Substitutions in a minibinder against a Lachnospiraceae mobilisation protein

Target sequence: MKEYSKGIYVKFKPEEVEILHNRMKEVGVQNMSAYIRKMALNGYVIIPEWPDLNQVISLHSRISNNLNQYARKANETGKLYEEDITEIKKMHNEQTKFLKKILEAVMYLYEEDSKKKK

Starting binder sequence: ETLEEAEARLAKYRADLKKVEKILKANRKENRRLGDTPDGRELKKLIKKVEKTSLQIIAAVKIRIEITQSQIERLKAQ

Co-folded model of the target and the binder:
């Protein structure tokens, strides 16, 4: 038995309520609270402002510049330092996790905007 | 959001796109210069991963540009 301890109050426009009911009907769900909880908990959060890619682009620029420097040094000297490669891999792994979250948000917003065009 | 604010944001995204495109171009240039040695092949793998990330960022920025253009068109129609 699940115990729900807090109520959350959310207002919808009349046309939004109709859309909600139609989506519930399409999947055969009658319990609005259960539907809303499932979509809110398993769905992506809509960011009120567009995601700022400045941090991702800045980090990407640093990773790219360092990698290019290592490539040039390797071509000129024949030497590649393992510590430098490890650092670049670490930075890129961190950026990939961050970028994944941003890409998911952007794709969600794109799908919502496409619906407004139609 | 006002039309002026949306147009400023569009200009920012276009600058972001050019910045990442410049990064991608530089990475491809260095990848072509690397020799076929064990160290060179290792760096090529890393540069290829970074190029993929550049392409993903470019795609994301292009989508934001398209949506912002749509928002501007809607604001002009009001």
């Amino acid at each position: 038995m699940k115990e729900y301890s807090k109520g959350i109050y959310v207002k919808f426009k009349p046309e939004e309520v109709e859309i909600l009911h139609n989506r519930m009907k399409e999947v055969g769900v009658q319990n609005m609270s259960a539907y809303i909880r499932k979509m809110a908990l398993n769905g992506y959060v809509i960011i009120p402002e567009w995601p700022d890619l400045n941090q991702v682009i800045s980090l990407h620029s640093r990773i790219s510049n360092n990698l290019n420097q290592y490539a040039r040094k390797a071509n000129e000297t024949g030497k590649l330092y393992e510590e430098d490669i490890t650092e670049i891999k670490k930075m890129h792994n961190e950026q990939t996790k961050f970028l994944k979250k941003i890409l998911e948000a952007v794709m969600y917003l794109y799908e919502e905007d496409s619906k407004k065009k139609k | 959001e006002t039309l002026e604010e949306a147009e400023a944001r569009l200009a920012k995204y276009r600058a972001d796109l050019k910045k990442v495109e410049k990064i991608l171009k530089a990475n491809r240039k260095e990848n072509r210069r690397l020799g076929d040695t064990p160290d060179g092949r290792e760096l090529k793998k890393l540069i290829k991963k970074v190029e993929k990330t550049s392409l993903q960022i470019i795609a994301a920025v292009k989508i934001r540009i398209e949506i912002t253009q749509s928002q501007i068109e809607r604001l002009k129609a009001q």

The target is a bacterial mobilisation domain-containing protein from Lachnospiraceae, or possibly one domain of it. The binder has 78 residues and lays two helices along an extended, mostly helical site. At one end are the target's Ala71, Leu80 and Ile85, in the middle its His60, Ser64, Leu67 and Asn68, and at the other end its Trp50, Val106 and Tyr110, bordered by charged residues.

All structures and outcomes here are computed predictions, untested by experiment. Each mutant is made from and compared with the working design, the best binder so far, which is initially the starting sequence.

L34F replaces Leu34, a residue in the binder's loop that rests against the target's Ala71. Given L34F, the model expects essentially unaltered binding. Phenylalanine keeps that contact and reaches the target's Asn75, but hydrogen bonds from the binder's Asn27 and Arg33 are lost, perhaps offsetting the extra packing. Leucine stays.

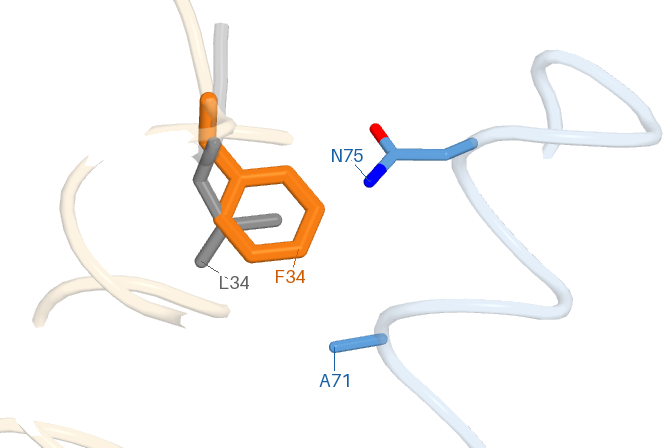
L34F beside the target's Ala71 and Asn75, with the old side chain in gray, the new one in orange and target residues in blue. Dashes in these pictures mark polar contacts in a single prediction; the text follows the consensus of the predictions, so the two can differ.

I67Y changes Ile67 in the binder's second helix, which touches the target's Trp50, Tyr110 and Asp113. In this variant, the binder's predicted hold is about the same. Tyrosine meets the target's Val45 instead, and the binder's Glu66 loses its salt bridge. The contacts do not explain why this rearrangement matters so little, and isoleucine is retained.

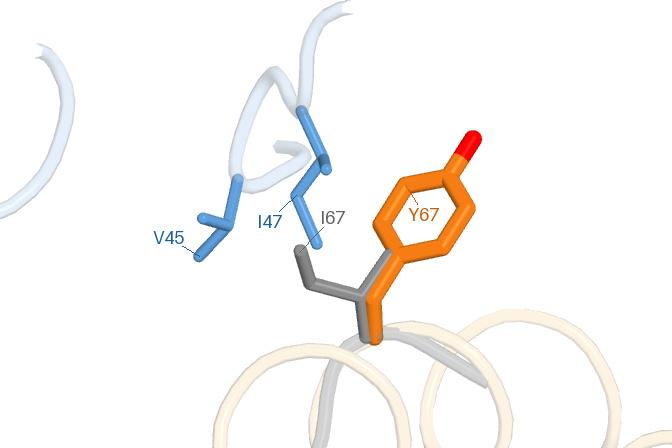
I67Y near the target's Val45 and Ile47, with the old binder laid onto the new pose.

R64E reverses the charge of the binder's Arg64, a second-helix residue that lies against the target's Trp50, Leu53 and Val106 and hydrogen-bonds to the backbone of its Pro51. The mutant is predicted to keep its affinity. Glutamate holds on to Val106 alone, which suggests that arginine's other contacts bring little net benefit. The working design is unchanged.

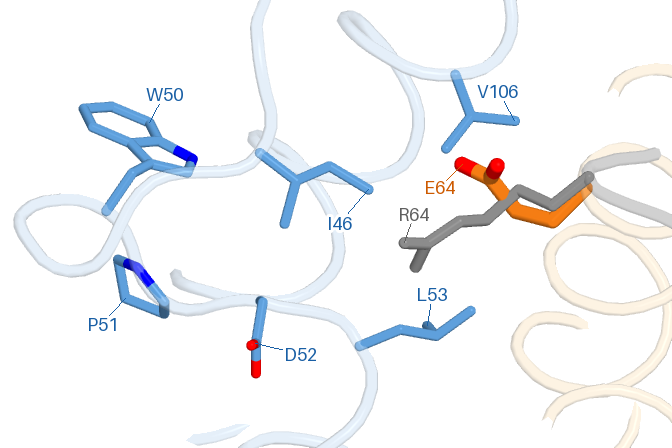
R64E among the target's Trp50, Pro51, Leu53 and Val106.

D16S shortens Asp16, on the binder's first helix, where it leans on the target's Ile57. Against the target, this makes for a comparable binder in the model. Serine only grazes the target's Asn54 and Ile57, and the binder's Lys12 loses its hydrogen bond to Asn54, so these contacts probably contribute little. Aspartate stays.

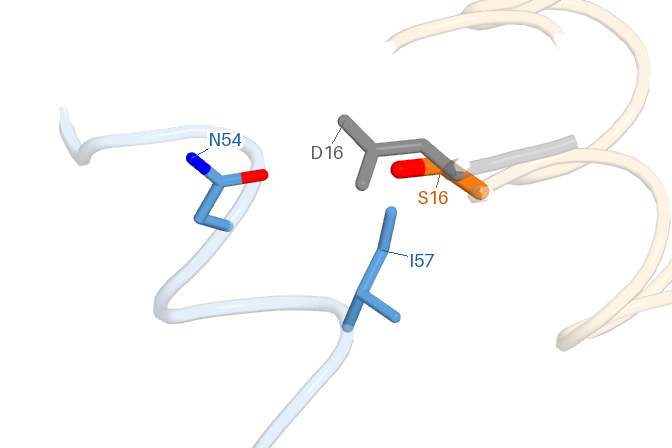
D16S beside the target's Asn54 and Ile57.

I23K puts a charge at the binder's Ile23, which extends from the first helix to the target's His60 and Ser61. Given I23K, binding is expected to be much as before. Lysine lies along the target's Ser61 and Ser64 and hydrogen-bonds to its Asn65, plausibly an even exchange on this polar surface. It is not carried forward.

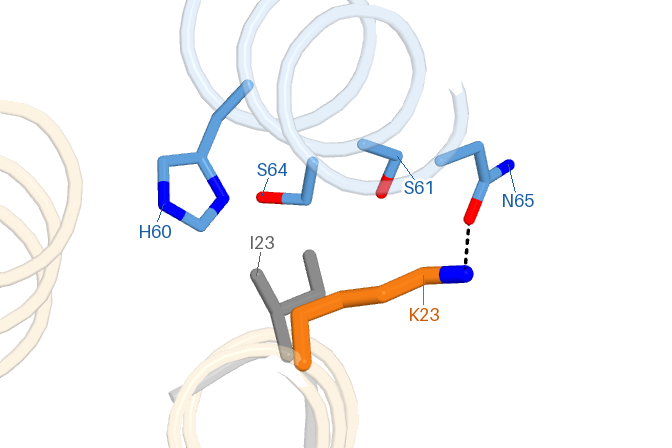
I23K with the target's His60, Ser61, Ser64 and Asn65.

I47Y enlarges Ile47 in the binder's second helix, whose partner is the target's Leu67. In the I47Y variant, the binder's predicted hold is stronger. Tyrosine covers the target's Leu67 and Ala71 and hydrogen-bonds to its Asn68 and the backbone of Leu67. The likely advantage is that the ring spans more nonpolar surface while the hydroxyl finds polar partners. This mutant becomes the working design.

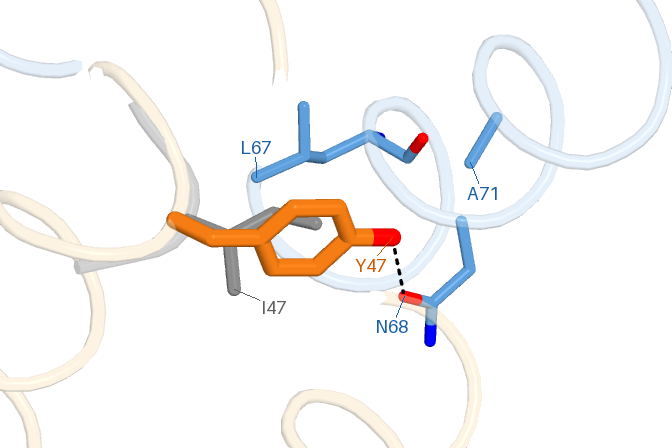
I47Y with the target's Leu67, Asn68 and Ala71.

A26D adds an acid at the binder's Ala26, a first-helix residue that just brushes the target's Asn68. The variant keeps its computed affinity. Aspartate makes the same marginal contact, apparently too peripheral to matter, and alanine stays.

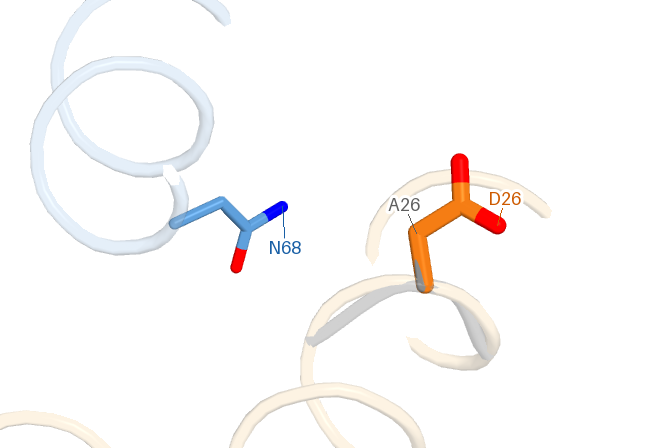
A26D near the target's Asn68.

E30A trims Glu30 in the binder's first helix, which contacts the target's Asn68 and forms a salt bridge with its Arg72. The substitution makes for a binder of similar predicted strength. Alanine still touches Asn68 but loses Arg72. Salt bridges exposed to water often add little, which may be the case here. Glutamate is retained.

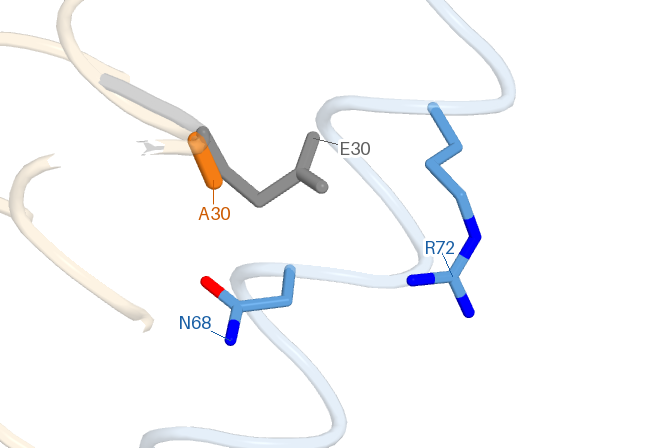
E30A beside the target's Asn68 and Arg72.

R33K exchanges one basic residue for another at the end of the binder's first helix, where the backbone of Arg33 hydrogen-bonds to the target's Asn75. Given R33K, the model expects no real change in binding. Lysine makes the same bond, presumably because it needs only the backbone. Arginine stays.

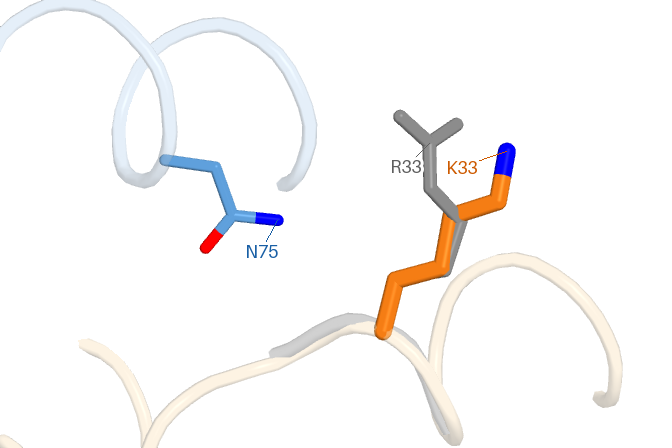
R33K next to the target's Asn75.

I23Q places a neutral amide at the binder's Ile23, the neighbor of the target's His60 and Ser61. The mutant's modelled hold is essentially unchanged. Like lysine, glutamine contacts the target's Ser64 and hydrogen-bonds to its Asn65. Nonpolar packing and polar bonding seem about equally useful here, and isoleucine remains.

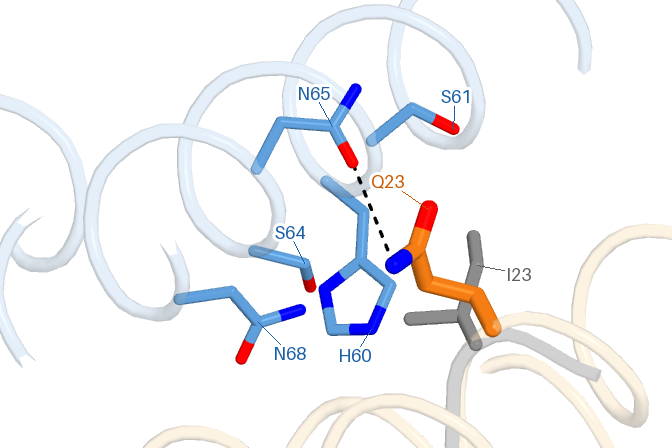
I23Q with the target's His60, Ser61, Ser64, Asn65 and Asn68.

D39A removes the carboxylate of Asp39, which sits early in the binder's second helix against the target's Leu80. The D39A variant is predicted to gain affinity. Alanine keeps that contact, and the binder's Glu42 now meets Leu80 too, giving up its salt bridge to the target's Lys89. The binder's Leu46 also reaches the target's Ile88, although the binder's Tyr47 loses its bond to the target backbone. A reasonable inference is that alanine avoids the cost of stripping water from a charge beside leucine. D39A joins I47Y in the working design.

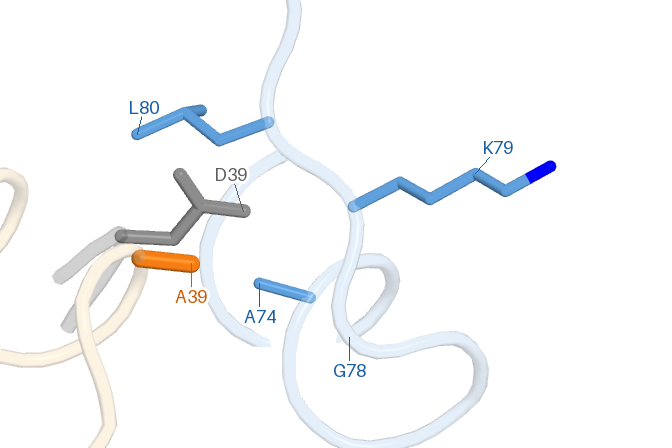
D39A among the target's Ala74, Gly78, Lys79 and Leu80.

S54N lengthens Ser54, midway along the binder's second helix and hydrogen-bonded to the target's His60. In the model, this makes for an equivalent binder. Asparagine preserves the bond and adds some packing against the histidine, so either small polar residue appears to serve. Serine is kept.

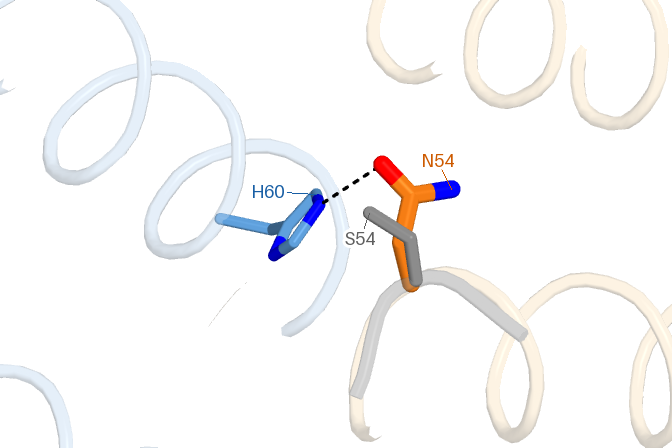
S54N beside the target's His60.

N31D introduces a charge at Asn31 in the binder's first helix, which has no consistent contact with the target. Given N31D, expected binding is about the same. Aspartate finds no stable partner either, probably because the position lies outside the interface. Asparagine stays.

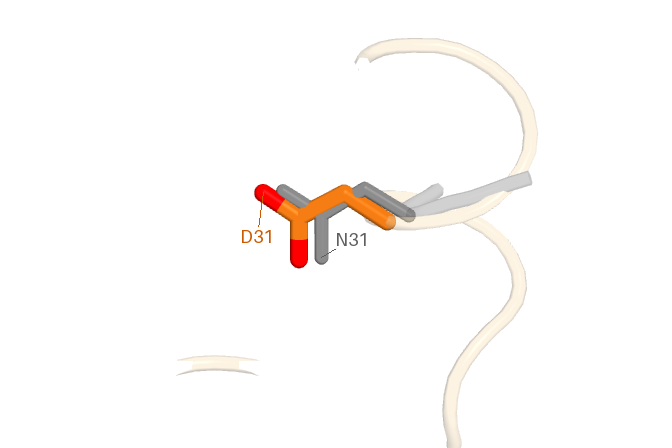
N31D, with no target residue close enough to be drawn.

E66Q neutralizes Glu66 in the binder's second helix, which in the current working design only skims the target's Tyr110 and Lys117. The binder's predicted hold is little changed. Glutamine keeps just a faint contact with Tyr110, suggesting that the charge does little work. The substitution is set aside.

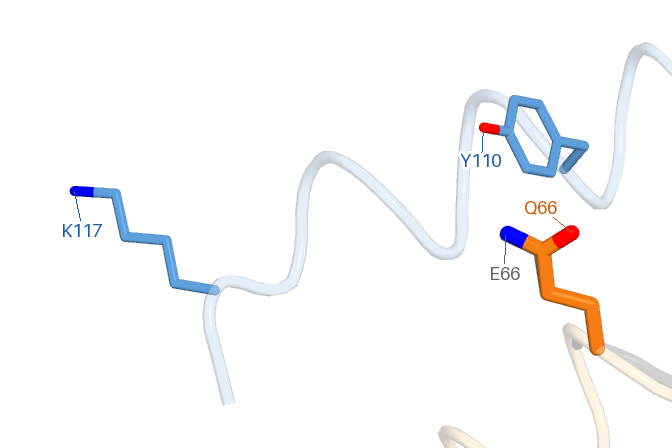
E66Q near the target's Tyr110 and Lys117.

R64L puts a nonpolar residue at the binder's Arg64, which by now contacts only the target's Leu53 and Val106. The mutant gains predicted affinity. Leucine nestles against the target's Trp50, Pro51 and Val106. Elsewhere, the binder's Arg9 meets Trp50, its Tyr13 hydrogen-bonds to the target backbone at Pro51, and its Tyr47 recovers the bond to the target backbone at Leu67. Since arginine and glutamate fare alike in the starting design, this largely hydrophobic patch probably prefers a nonpolar side chain to either charge. R64L enters the working design.

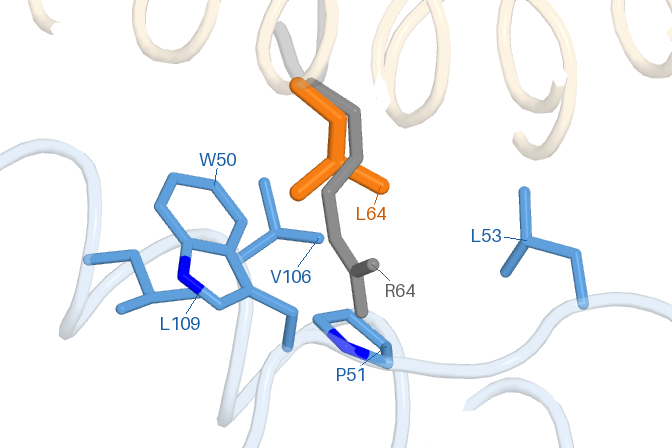
R64L among the target's Trp50, Pro51, Leu53, Val106 and Leu109.

E42S shortens Glu42 in the binder's second helix, now resting on the target's Leu80. Against the target, the model finds this binder about equal to the working design. Serine scarcely reaches Leu80, so the longer side chain's contact seems dispensable. Glutamate remains.

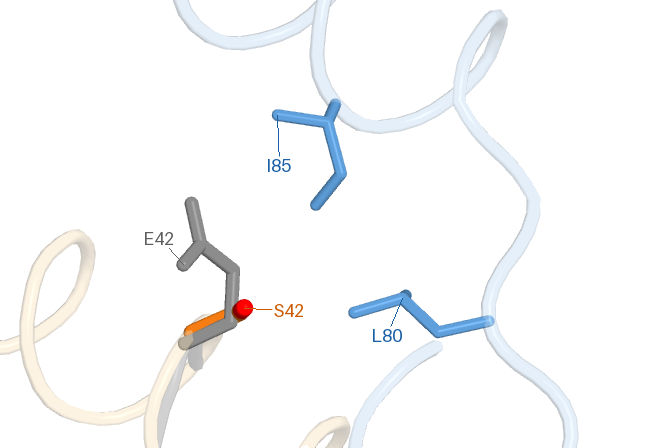
E42S near the target's Leu80 and Ile85.

K49S removes the charge of Lys49, on the binder's second helix at the fringe of the target's His92. Given K49S, computed binding is essentially unaltered. Serine is just as loosely engaged, which likely explains the tolerance, and the more distant salt bridge from the binder's Glu66 lapses without evident cost. Lysine stays.

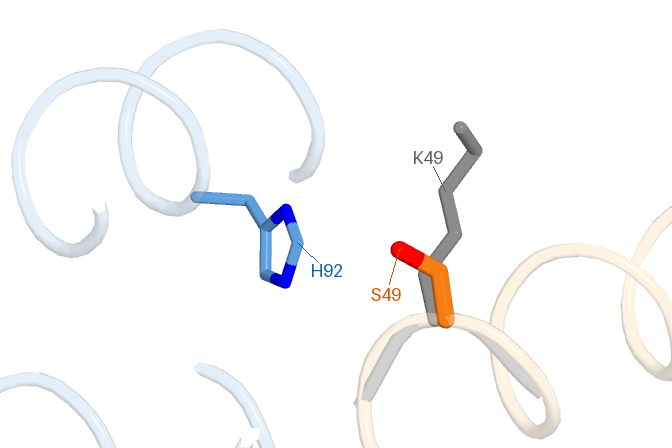
K49S near the target's His92.

E66L makes the binder's position 66 nonpolar, replacing a glutamate that in this working design again pairs with the target's Lys117. In the E66L variant, the predicted hold is about the same. Leucine makes no lasting contact with the target. Together with E66Q, this implies that the charge here is optional. The substitution is not adopted.

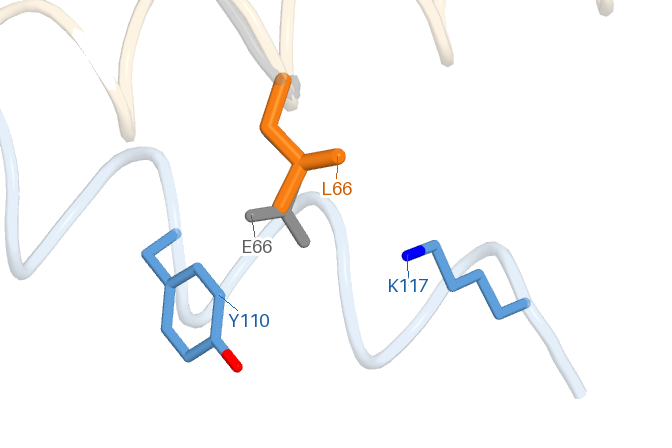
E66L near the target's Tyr110 and Lys117.

The best design of the series carries D39A+I47Y+R64L. It is predicted to bind far better than the starting design, and its interface is modelled with confidence.

Final binder sequence: ETLEEAEARLAKYRADLKKVEKILKANRKENRRLGDTPAGRELKKLYKKVEKTSLQIIAAVKILIEITQSQIERLKAQ

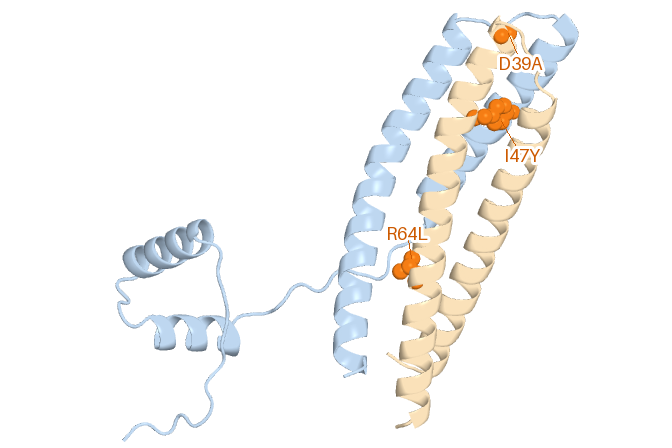
The whole final complex, with the target in pale blue, the binder in pale orange and the side chains of D39A+I47Y+R64L as orange spheres.

For this target, the predictions favor uncharged side chains opposite the hydrophobic patches along the site. Binder position 39 does well with a small nonpolar residue beside the target's Leu80. Position 47 favors tyrosine, which combines packing and hydrogen bonding around the target's Leu67, Asn68 and Ala71. Position 64 favors leucine against the target's Trp50, Pro51 and Val106. Around these, the binder's Leu43, Leu46, Val50, Ile57 and Ile63 supply nonpolar contacts, and its Asn27 and Thr53 supply hydrogen bonds, though no mutant tests their individual worth. Serine and asparagine both suit position 54, facing the target's His60.

The main thing to avoid, according to the predictions, is a charge against those nonpolar patches, whether aspartate at binder position 39 or arginine or glutamate at 64. They give little reason to insist on the salt bridges from binder positions 30 and 66, or to pursue marginal contacts at 26 and 49. A new hydrogen bond need not help when it comes at the expense of existing packing, as at position 23. The favored substitutions keep or extend contact with the target's hydrophobic surface, with a side chain whose polarity matches its surroundings.